# A nanobody against a bacterial helix-turn-helix protein

The target, a bacterial HTH cro/C1-type domain-containing protein: MHISYKPLWHTLLERDMRKEDLRLAAGMTTNMIANMSKEGKHISMDTLARICETLNCEITDVIELVPDEPTSAGGKEHERTETKNKGKRN

The starting nanobody: QVQLVESGGGLVQPGGSLRLSCAASGFSISYHLMSWVRQAPGEGFEWVSSILRNGRTYDGDSAKGRFTTSRDDAKNTLYLQMSNLQPEDTGVYYCATLAYSDYGGRYLSWGQGTQVTVSS

Folding the sequences together gives this model.
């Protein structure tokens, strides 16, 4: 499992709000915003709390947990297999 | 209507001090996260510090140890006390908060800014 900030970008879009407005309102550097688009880079829990307070939203509106891709010796097909199993699992 | 008016900027020598004020109207600053932001000539905007609704402050790296953010809820005024000012602190200083647009979107609202100039 790894963290994705995709919910945050969707939340900003829903609110017609620019990333730069959030950055300044929540007290972030330009590097912090850029790092949220990079794998393995994460904001602090304090920053997460400030984003939630600034947007008056829940943690689930900012982050989500995403399954890791399997360690792969050669197949793009693993992504398709996962998406094709979406119906009736469990 | 949200309105913010910054004041207290000026020309100071290196090592000097200034106190900036931000008079707010149309809302109570105690119900909002308030921030100080600055822009140096030819640069982008830099976050300086924030004060939360509960009064806790967060400082950017440039502000730590030198600047103190406070507010007076009775006067609905935000303050930035700056000390040991250096030429790199030169810029326009804004106070800012999130507001709602007419269509329900969120945007950063700020005032005209106040100029701080530290002569080298």
């Amino acid at each position: 499992m790894h963290i994705s900030y995709k919910p945050l970008w969707h939340t900003l879009l829903e609110r017609d709000m620019r990333k730069e407005d959030l950055r300044l309102a929540a007290g972030m550097t330009t590097n912090m915003i850029a790092n949220m688009s990079k794998e393995g880079k994460h904001i602090s829990m304090d920053t997460l709390a400030r984003i939630c307070e600034t947007l008056n939203c829940e943690i689930t509106d900012v982050i989500e947990l995403v399954p890791d891709e399997p360690t792969s010796a050669g197949g793009k097909e693993h992504e398709r297999t996962e998406t094709k199993n979406k119906g009736k699992r469990n | 209507q949200v309105q913010l008016v910054e004041s207290g900027g000026g020309l100071v020598q290196p090592g000097g001090s200034l106190r900036l004020s931000c008079a707010a109207s149309g809302f109570s600053i105690s119900y909002h996260l308030m921030s100080w932001v600055r822009q140096a000539p030819g640069e982008g905007f830099e976050w300086v510090s924030s004060i939360l609704r509960n009064g806790r402050t967060y400082d950017g790296d440039s502000a730590k140890g030198r600047f103190t953010t406070s507010r007076d809820d009775a006067k609905n005024t935000l303050y930035l006390q700056m000390s040991n000012l250096q030429p790199e602190d030169t810029g326009v200083y804004y106070c800012a908060t999130l507001a709602y647009s007419d269509y329900g979107g969120r945007y950063l609202s700020w005032g005209q800014g106040t100029q701080v100039t530290v002569s080298s």

The site was largely helical, with the target's Met17, Leu24 and Ala25 offering nonpolar surface and its Arg15, Asp46, Arg50 and Glu53 carrying charge. The nanobody's framework residues Val37, Phe45 and Trp110 gathered on target Leu24, with CDR3 alongside and CDR2 over target Arg50 and Glu53. Numbering is sequential along each chain, with no antibody scheme.

Every structure and binding verdict here came from computation, not measurement. Each step changed the nanobody and was compared with the baseline, the best design up to then.

## Around target Met17 and Ala25

We began with L33F/L108F. Leu33, in CDR1, grazed target Ala25 and Thr54, while Leu108, in CDR3, lay against target Asp21, Leu24 and Ala25. Swapping in both rings was predicted to weaken binding, and the baseline stayed. No reliable pose emerged, so crowding was only a possible explanation.

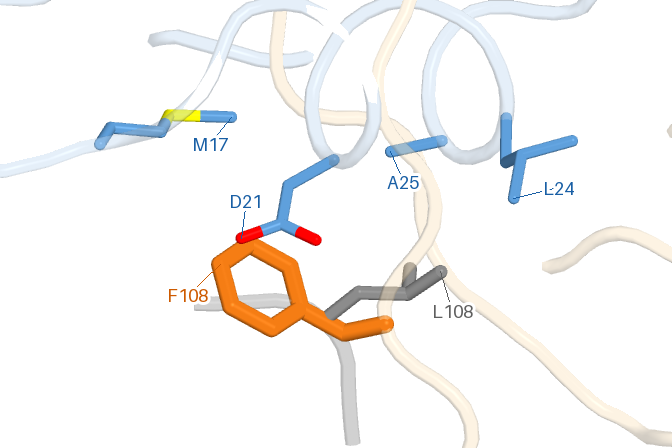
L108F overlaid on the earlier pose near target Asp21, Leu24 and Ala25, with the old side chain gray, the new one orange and the target blue. Throughout, dashed lines are the polar contacts of just the one model drawn; the text counts only contacts that most of the models share.

Step two was L33R/R106K. Besides Leu33's light contacts, it involved CDR3's Arg106, which touched target Met17 and made a backbone hydrogen bond to target Arg15, despite their like charges. The variant showed a predicted loss in affinity and was dropped. Its placement was too uncertain to reveal why.

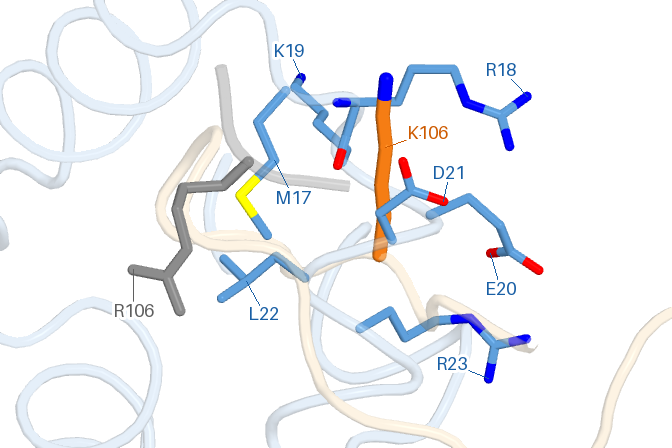
R106K overlaid on the earlier pose near target Met17 and Asp21.

Next, L98F/R106Y replaced that arginine and Leu98, a CDR3 residue resting on target Met17 and Ala25. This rendered the binder less potent in the model, and we kept the baseline. The complex was again uncertain; perhaps two rings were too bulky around target Met17.

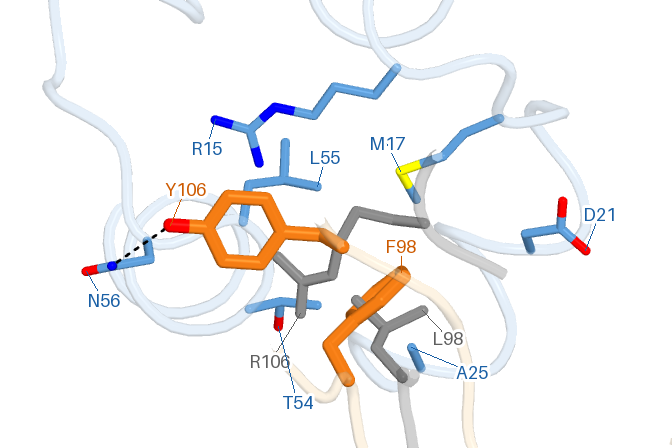
L98F/R106Y with target Arg15, Met17 and Ala25.

## CDR2 and its neighbours

In L52M/Y100I, CDR2's Leu52 had only brushed target Glu53, and CDR3's Tyr100 had no steady partner. The swap was predicted to make a much stronger binder, which became the baseline. Met52 reached target Ala49, Arg50 and Glu53, plausibly because its long, flexible chain could follow the helix surface. The binder's Leu33 settled on target Arg50 and Glu53 and its Trp47 on target Met28, although Arg106 lost its backbone bond. Ile100 had no steady contact, but its contribution could not be separated.

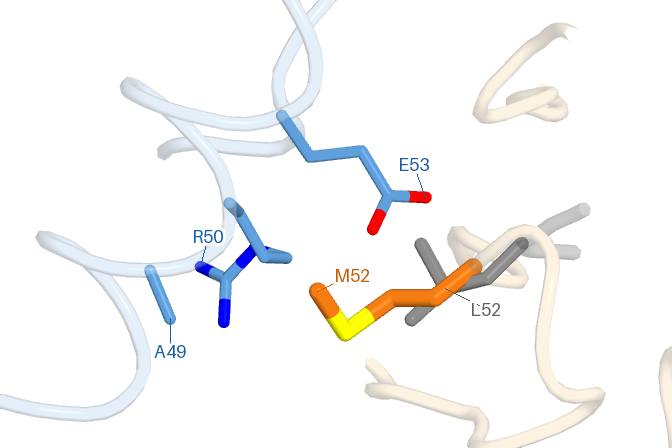
L52M with target Ala49, Arg50 and Glu53.

M52D/R106A then replaced that well-packed methionine and Arg106, which lay against target Arg15 and Met17. Computed affinity was about unchanged, so the baseline stood. Asp52 lost the packing and faced the like charge of target Glu53, whereas Ala106 removed a repulsion and regained the backbone bond to target Arg15. The effects may have cancelled.

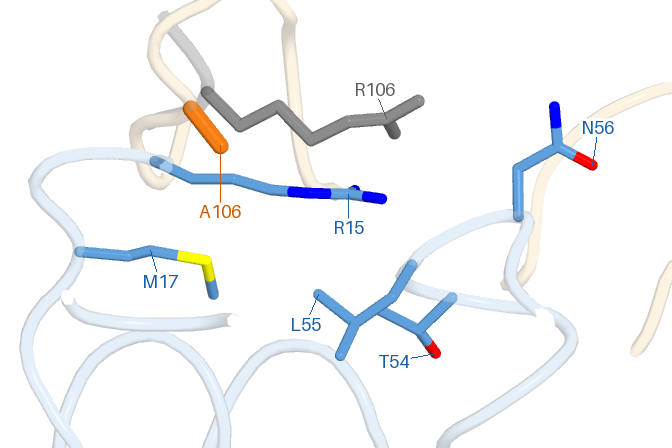
R106A with target Arg15 and Met17.

Step six was L33R/R56Q. Leu33 now rested on target Arg50 and Glu53, and CDR2's Arg56 formed a salt bridge with target Asp46. The pair rendered the binder far less potent by prediction and was discarded. There was no dependable pose, but a positive charge beside target Arg50 may have been unwelcome.

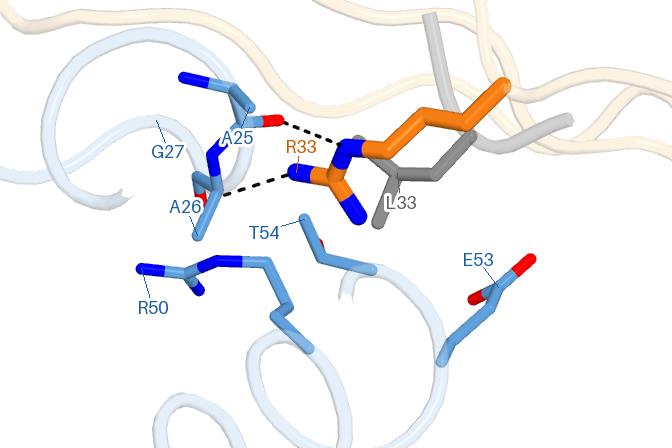
L33R with target Arg50, Glu53 and Thr54.

L33F/R106A revisited the same leucine, along with the arginine beside target Arg15 and Met17. Predicted binding was much weaker, and the baseline held. Ala106 recovered the backbone bond, but Phe33 lay on target Ala25 and Thr54, and the binder's Trp47, Met52 and Arg53 each lost a contact. The ring may have disturbed the fit.

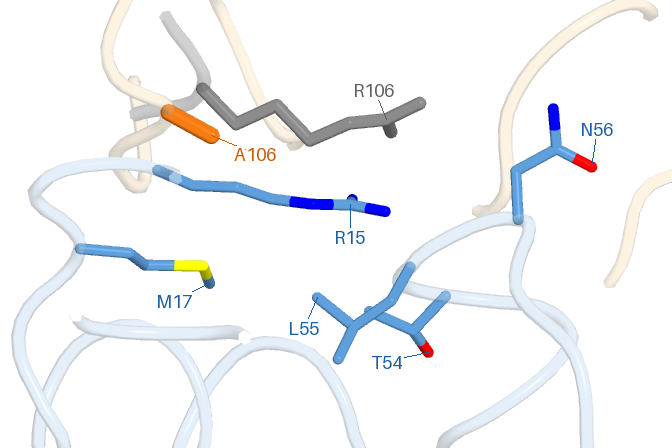
R106A with target Arg15, Met17 and Thr54.

Then came R53Y/L98S. CDR2's Arg53 held target Glu53 through packing, a backbone hydrogen bond and a salt bridge; Leu98 covered target Met17, Ala25 and Thr54. The computed loss in affinity was large, and neither substitution was kept. No trustworthy pose remained, though a small polar serine would presumably cover that patch poorly.

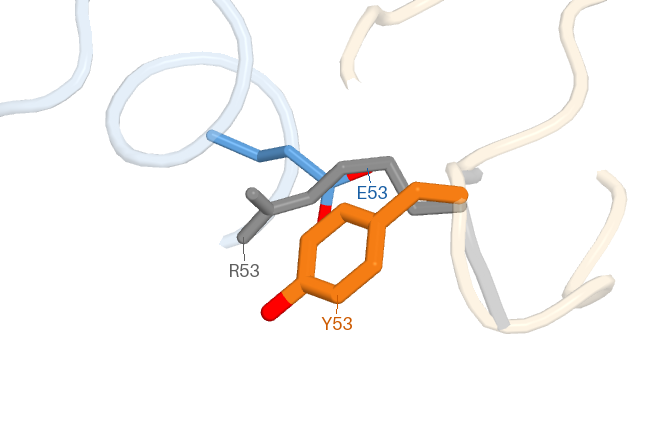
R53Y overlaid on the earlier pose beside target Glu53.

R53K/R106A changed the arginines facing target Glu53 and Arg15. It rendered the binder more potent in the model and became the baseline. Lys53 kept the packing and backbone bond without the salt bridge, and the binder's Arg56 lost its bridge to target Asp46. Ala106 bonded to target Arg15's backbone and touched target Met17. Relief of repulsion may have helped, though neither substitution was tested alone.

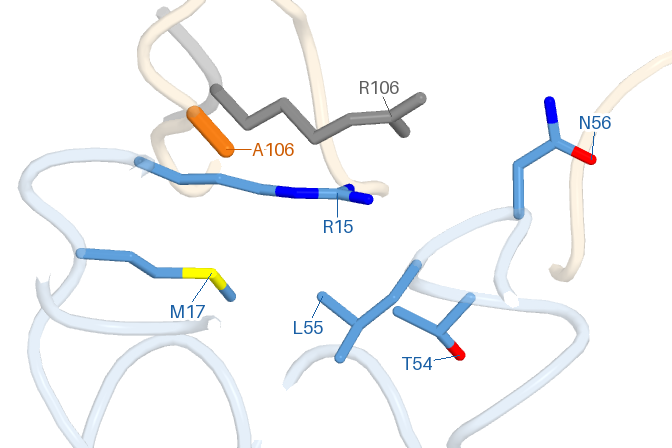
R106A with target Arg15 and Met17.

## CDR3 and the middle of the interface

Step ten, A99I/G104N, altered two CDR3 residues with no steady target contact. The swap was predicted to strengthen binding, and we carried both forward. Ile99 still had no steady partner, and Asn104 only skimmed target Arg15 and Asp16. However, the binder's Leu98 gained target Leu55 and its Ala106 packed on target Arg15, suggesting an indirect effect on loop shape.

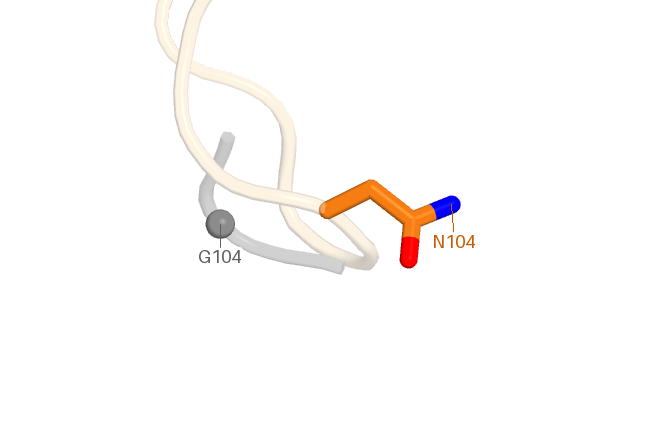
G104N, with no target residue near enough to draw.

In S35M/I100T, CDR1's Ser35 had been hydrogen-bonded to the backbone of target Leu24 and Ala25, while Ile100 grazed target Arg15, Leu55 and Asn56. The variant showed a large predicted loss in affinity and was set aside. Met35 touched target Ala25 but lacked the hydroxyl for those bonds, and Thr100 had no steady contact. The binder's Leu33 and Trp47 also lost packing, perhaps displaced by the longer chain.

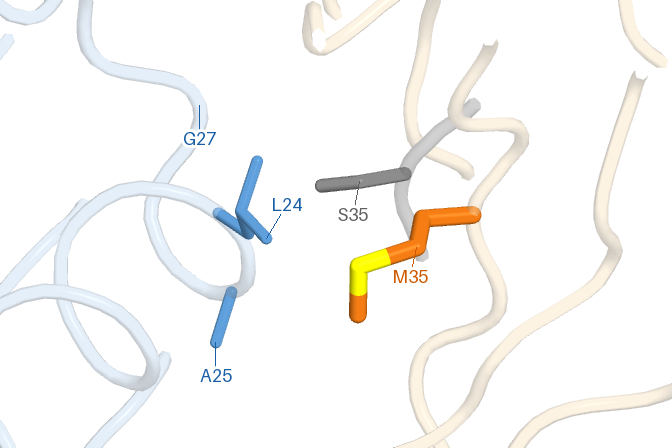
S35M with target Leu24, Ala25 and Gly27.

S35W/M52D replaced the same hydrogen-bonding serine and the methionine on target Ala49, Arg50 and Glu53. Modelled potency fell sharply, leaving the baseline in place. No convincing pose formed. Since Asp52 had been tolerated in an earlier pairing, the bulky tryptophan was the likelier cause.

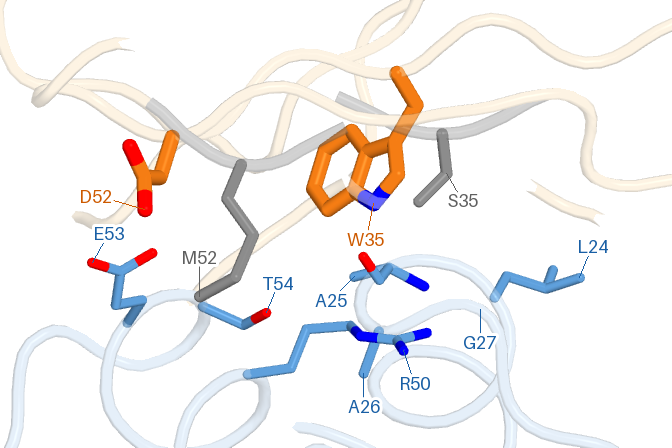
S35W/M52D with target Leu24, Ala25, Arg50 and Glu53.

Next was K53Y/A106D. Lys53 lay on target Glu53 and Ala106 on target Arg15 and Met17, each with a backbone hydrogen bond. The swap was expected to leave a much weaker binder, so it was dropped. Tyr53 added a hydrogen bond to target Glu53, and Asp106 traded its backbone bond for a salt bridge with target Arg15. Meanwhile the binder's Leu33 left target Glu53 and its Leu98 left target Ala25. The new polar contacts apparently did not repay those losses.

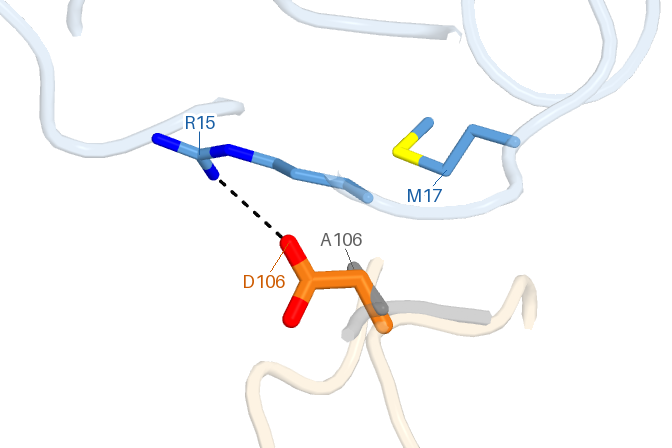
A106D with target Arg15 and Met17.

S50I/G105S changed CDR2's Ser50, which brushed target Ala26, Gly27 and Arg50, and CDR3's Gly105, which brushed target Arg15. Computed affinity dropped steeply, and the baseline stayed. The pose was unreliable; isoleucine may have needed more room than was available.

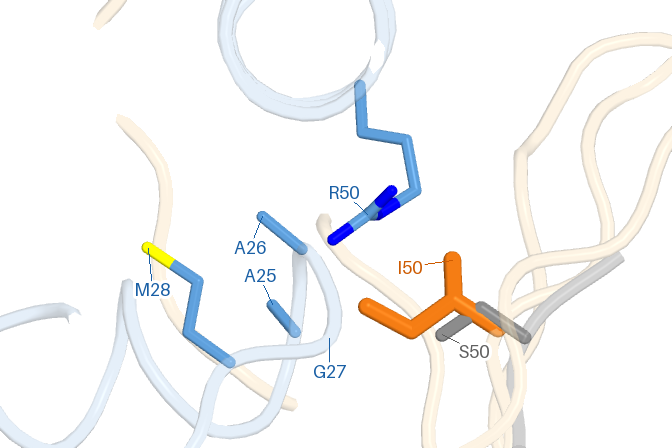
S50I overlaid on the earlier pose near target Ala26, Gly27 and Arg50.

S50L/K53R altered that lightly touching serine and the lysine on target Glu53. It rendered the binder far less potent by prediction and was not kept. Again no pose was dependable. Earlier baselines had accommodated Arg53, so suspicion fell on leucine's bulk.

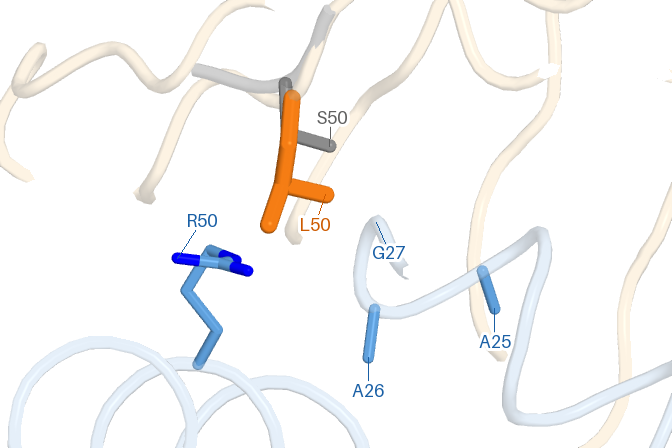
S50L overlaid on the earlier pose near target Ala26, Gly27 and Arg50.

## Along the target helix from Asp46 to Glu53

In M52R/G105Q, Met52 had spanned target Ala49, Arg50 and Glu53, and Gly105 had grazed target Arg15. The swap was predicted to weaken binding, so the baseline remained. Arg52 formed a salt bridge with target Glu53 but no longer packed on the other two, and Gln105 bonded to target Glu14's backbone. Broad packing may have been worth more than these polar links.

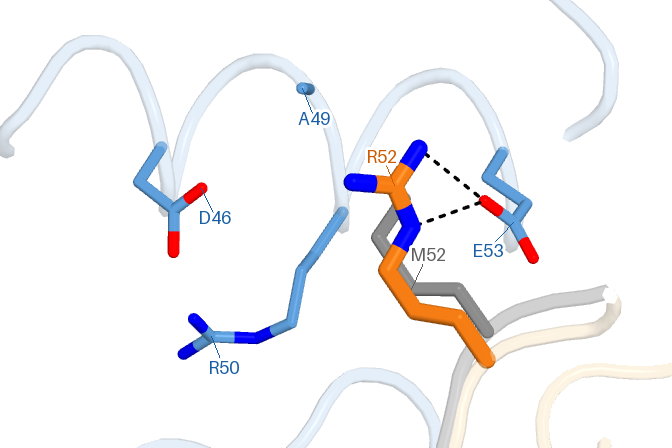
M52R with target Ala49, Arg50 and Glu53.

M52Y/Y58A changed the same methionine and CDR2's Tyr58, which lay on target Asp46 and Arg50 and hydrogen-bonded to the aspartate. The variant showed a computed loss in affinity and was discarded. Tyr52 bonded to target Arg50 and the backbone of target Asp46, but Ala58 touched only target Arg50, and the binder's Ser35 lost its bond to target Leu24. The new ring perhaps could not substitute for the one removed.

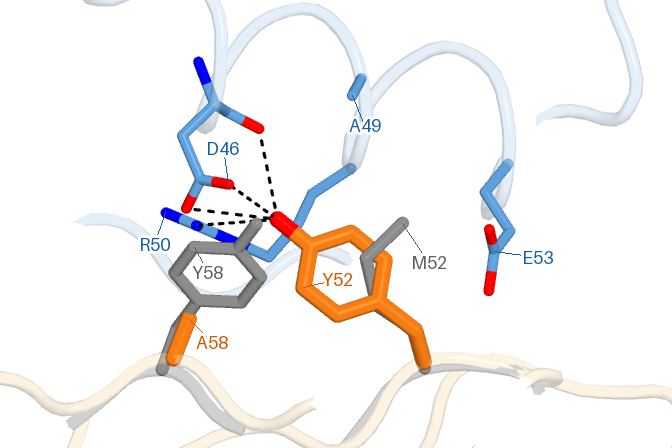
M52Y/Y58A with target Asp46, Ala49, Arg50 and Glu53.

S50T/I100L made conservative changes to Ser50, near target Ala26, Gly27 and Arg50, and Ile100, near target Arg15, Leu55 and Asn56. Modelled potency fell, and the baseline held. Both new residues made only glancing contacts. The binder's Lys53 exchanged its backbone bond for a salt bridge with target Glu53, while its Met52 left target Ala49 and Glu53. Even an extra methyl at position 50 may have shifted CDR2.

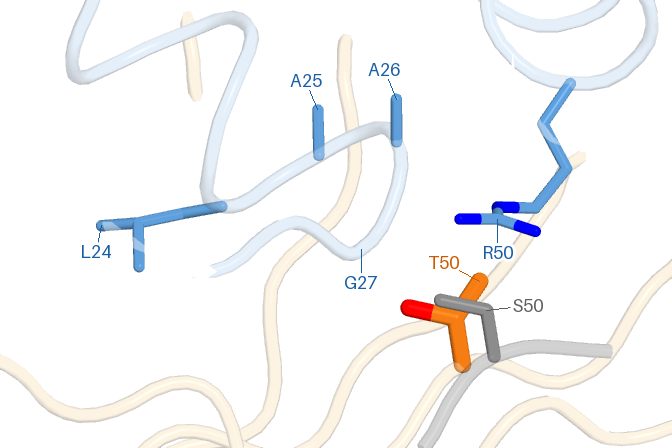
S50T with target Ala25, Ala26, Gly27 and Arg50.

## What this target wants

The best design came from step ten and carried L52M/R53K/A99I/Y100I/G104N/R106A. It was predicted to bind far better than the start, with a confidently modelled interface.

Its sequence: QVQLVESGGGLVQPGGSLRLSCAASGFSISYHLMSWVRQAPGEGFEWVSSIMKNGRTYDGDSAKGRFTTSRDDAKNTLYLQMSNLQPEDTGVYYCATLIISDYNGAYLSWGQGTQVTVSS

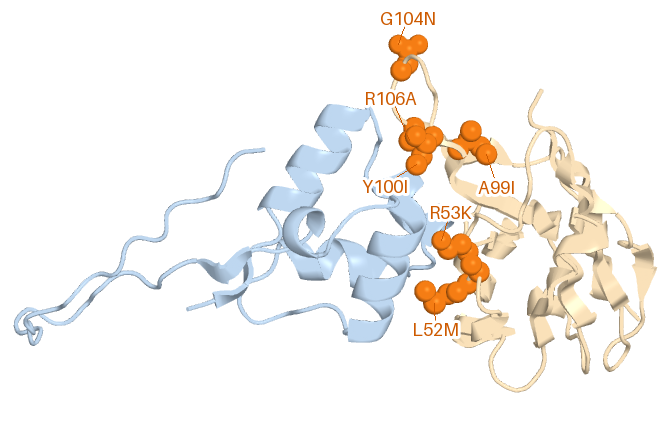
The whole final complex, with the target pale blue, the binder pale orange and side chains differing from the start as orange spheres.

The substitutions came in pairs, so these preferences are inferences. The predictions favored a nonpolar core, with the binder's Val37, Phe45, Leu108 and Trp110 on target Leu24, Trp47 on target Gly27 and Met28, and Leu98 across target Met17, Ala25 and Leu55. Along the target's Asp46 to Glu53 stretch, they favored leucine at binder position 33, flexible methionine at 52, lysine or arginine at 53 and tyrosine at 58.

They also favored small binder residues close to the target's backbone: serine at 35 for its hydrogen bonds, serine at 50, and alanine at 106 beside target Arg15. The models argued against extra bulk at 33, 35 and 50, and against trading packing or backbone hydrogen bonds for a salt bridge.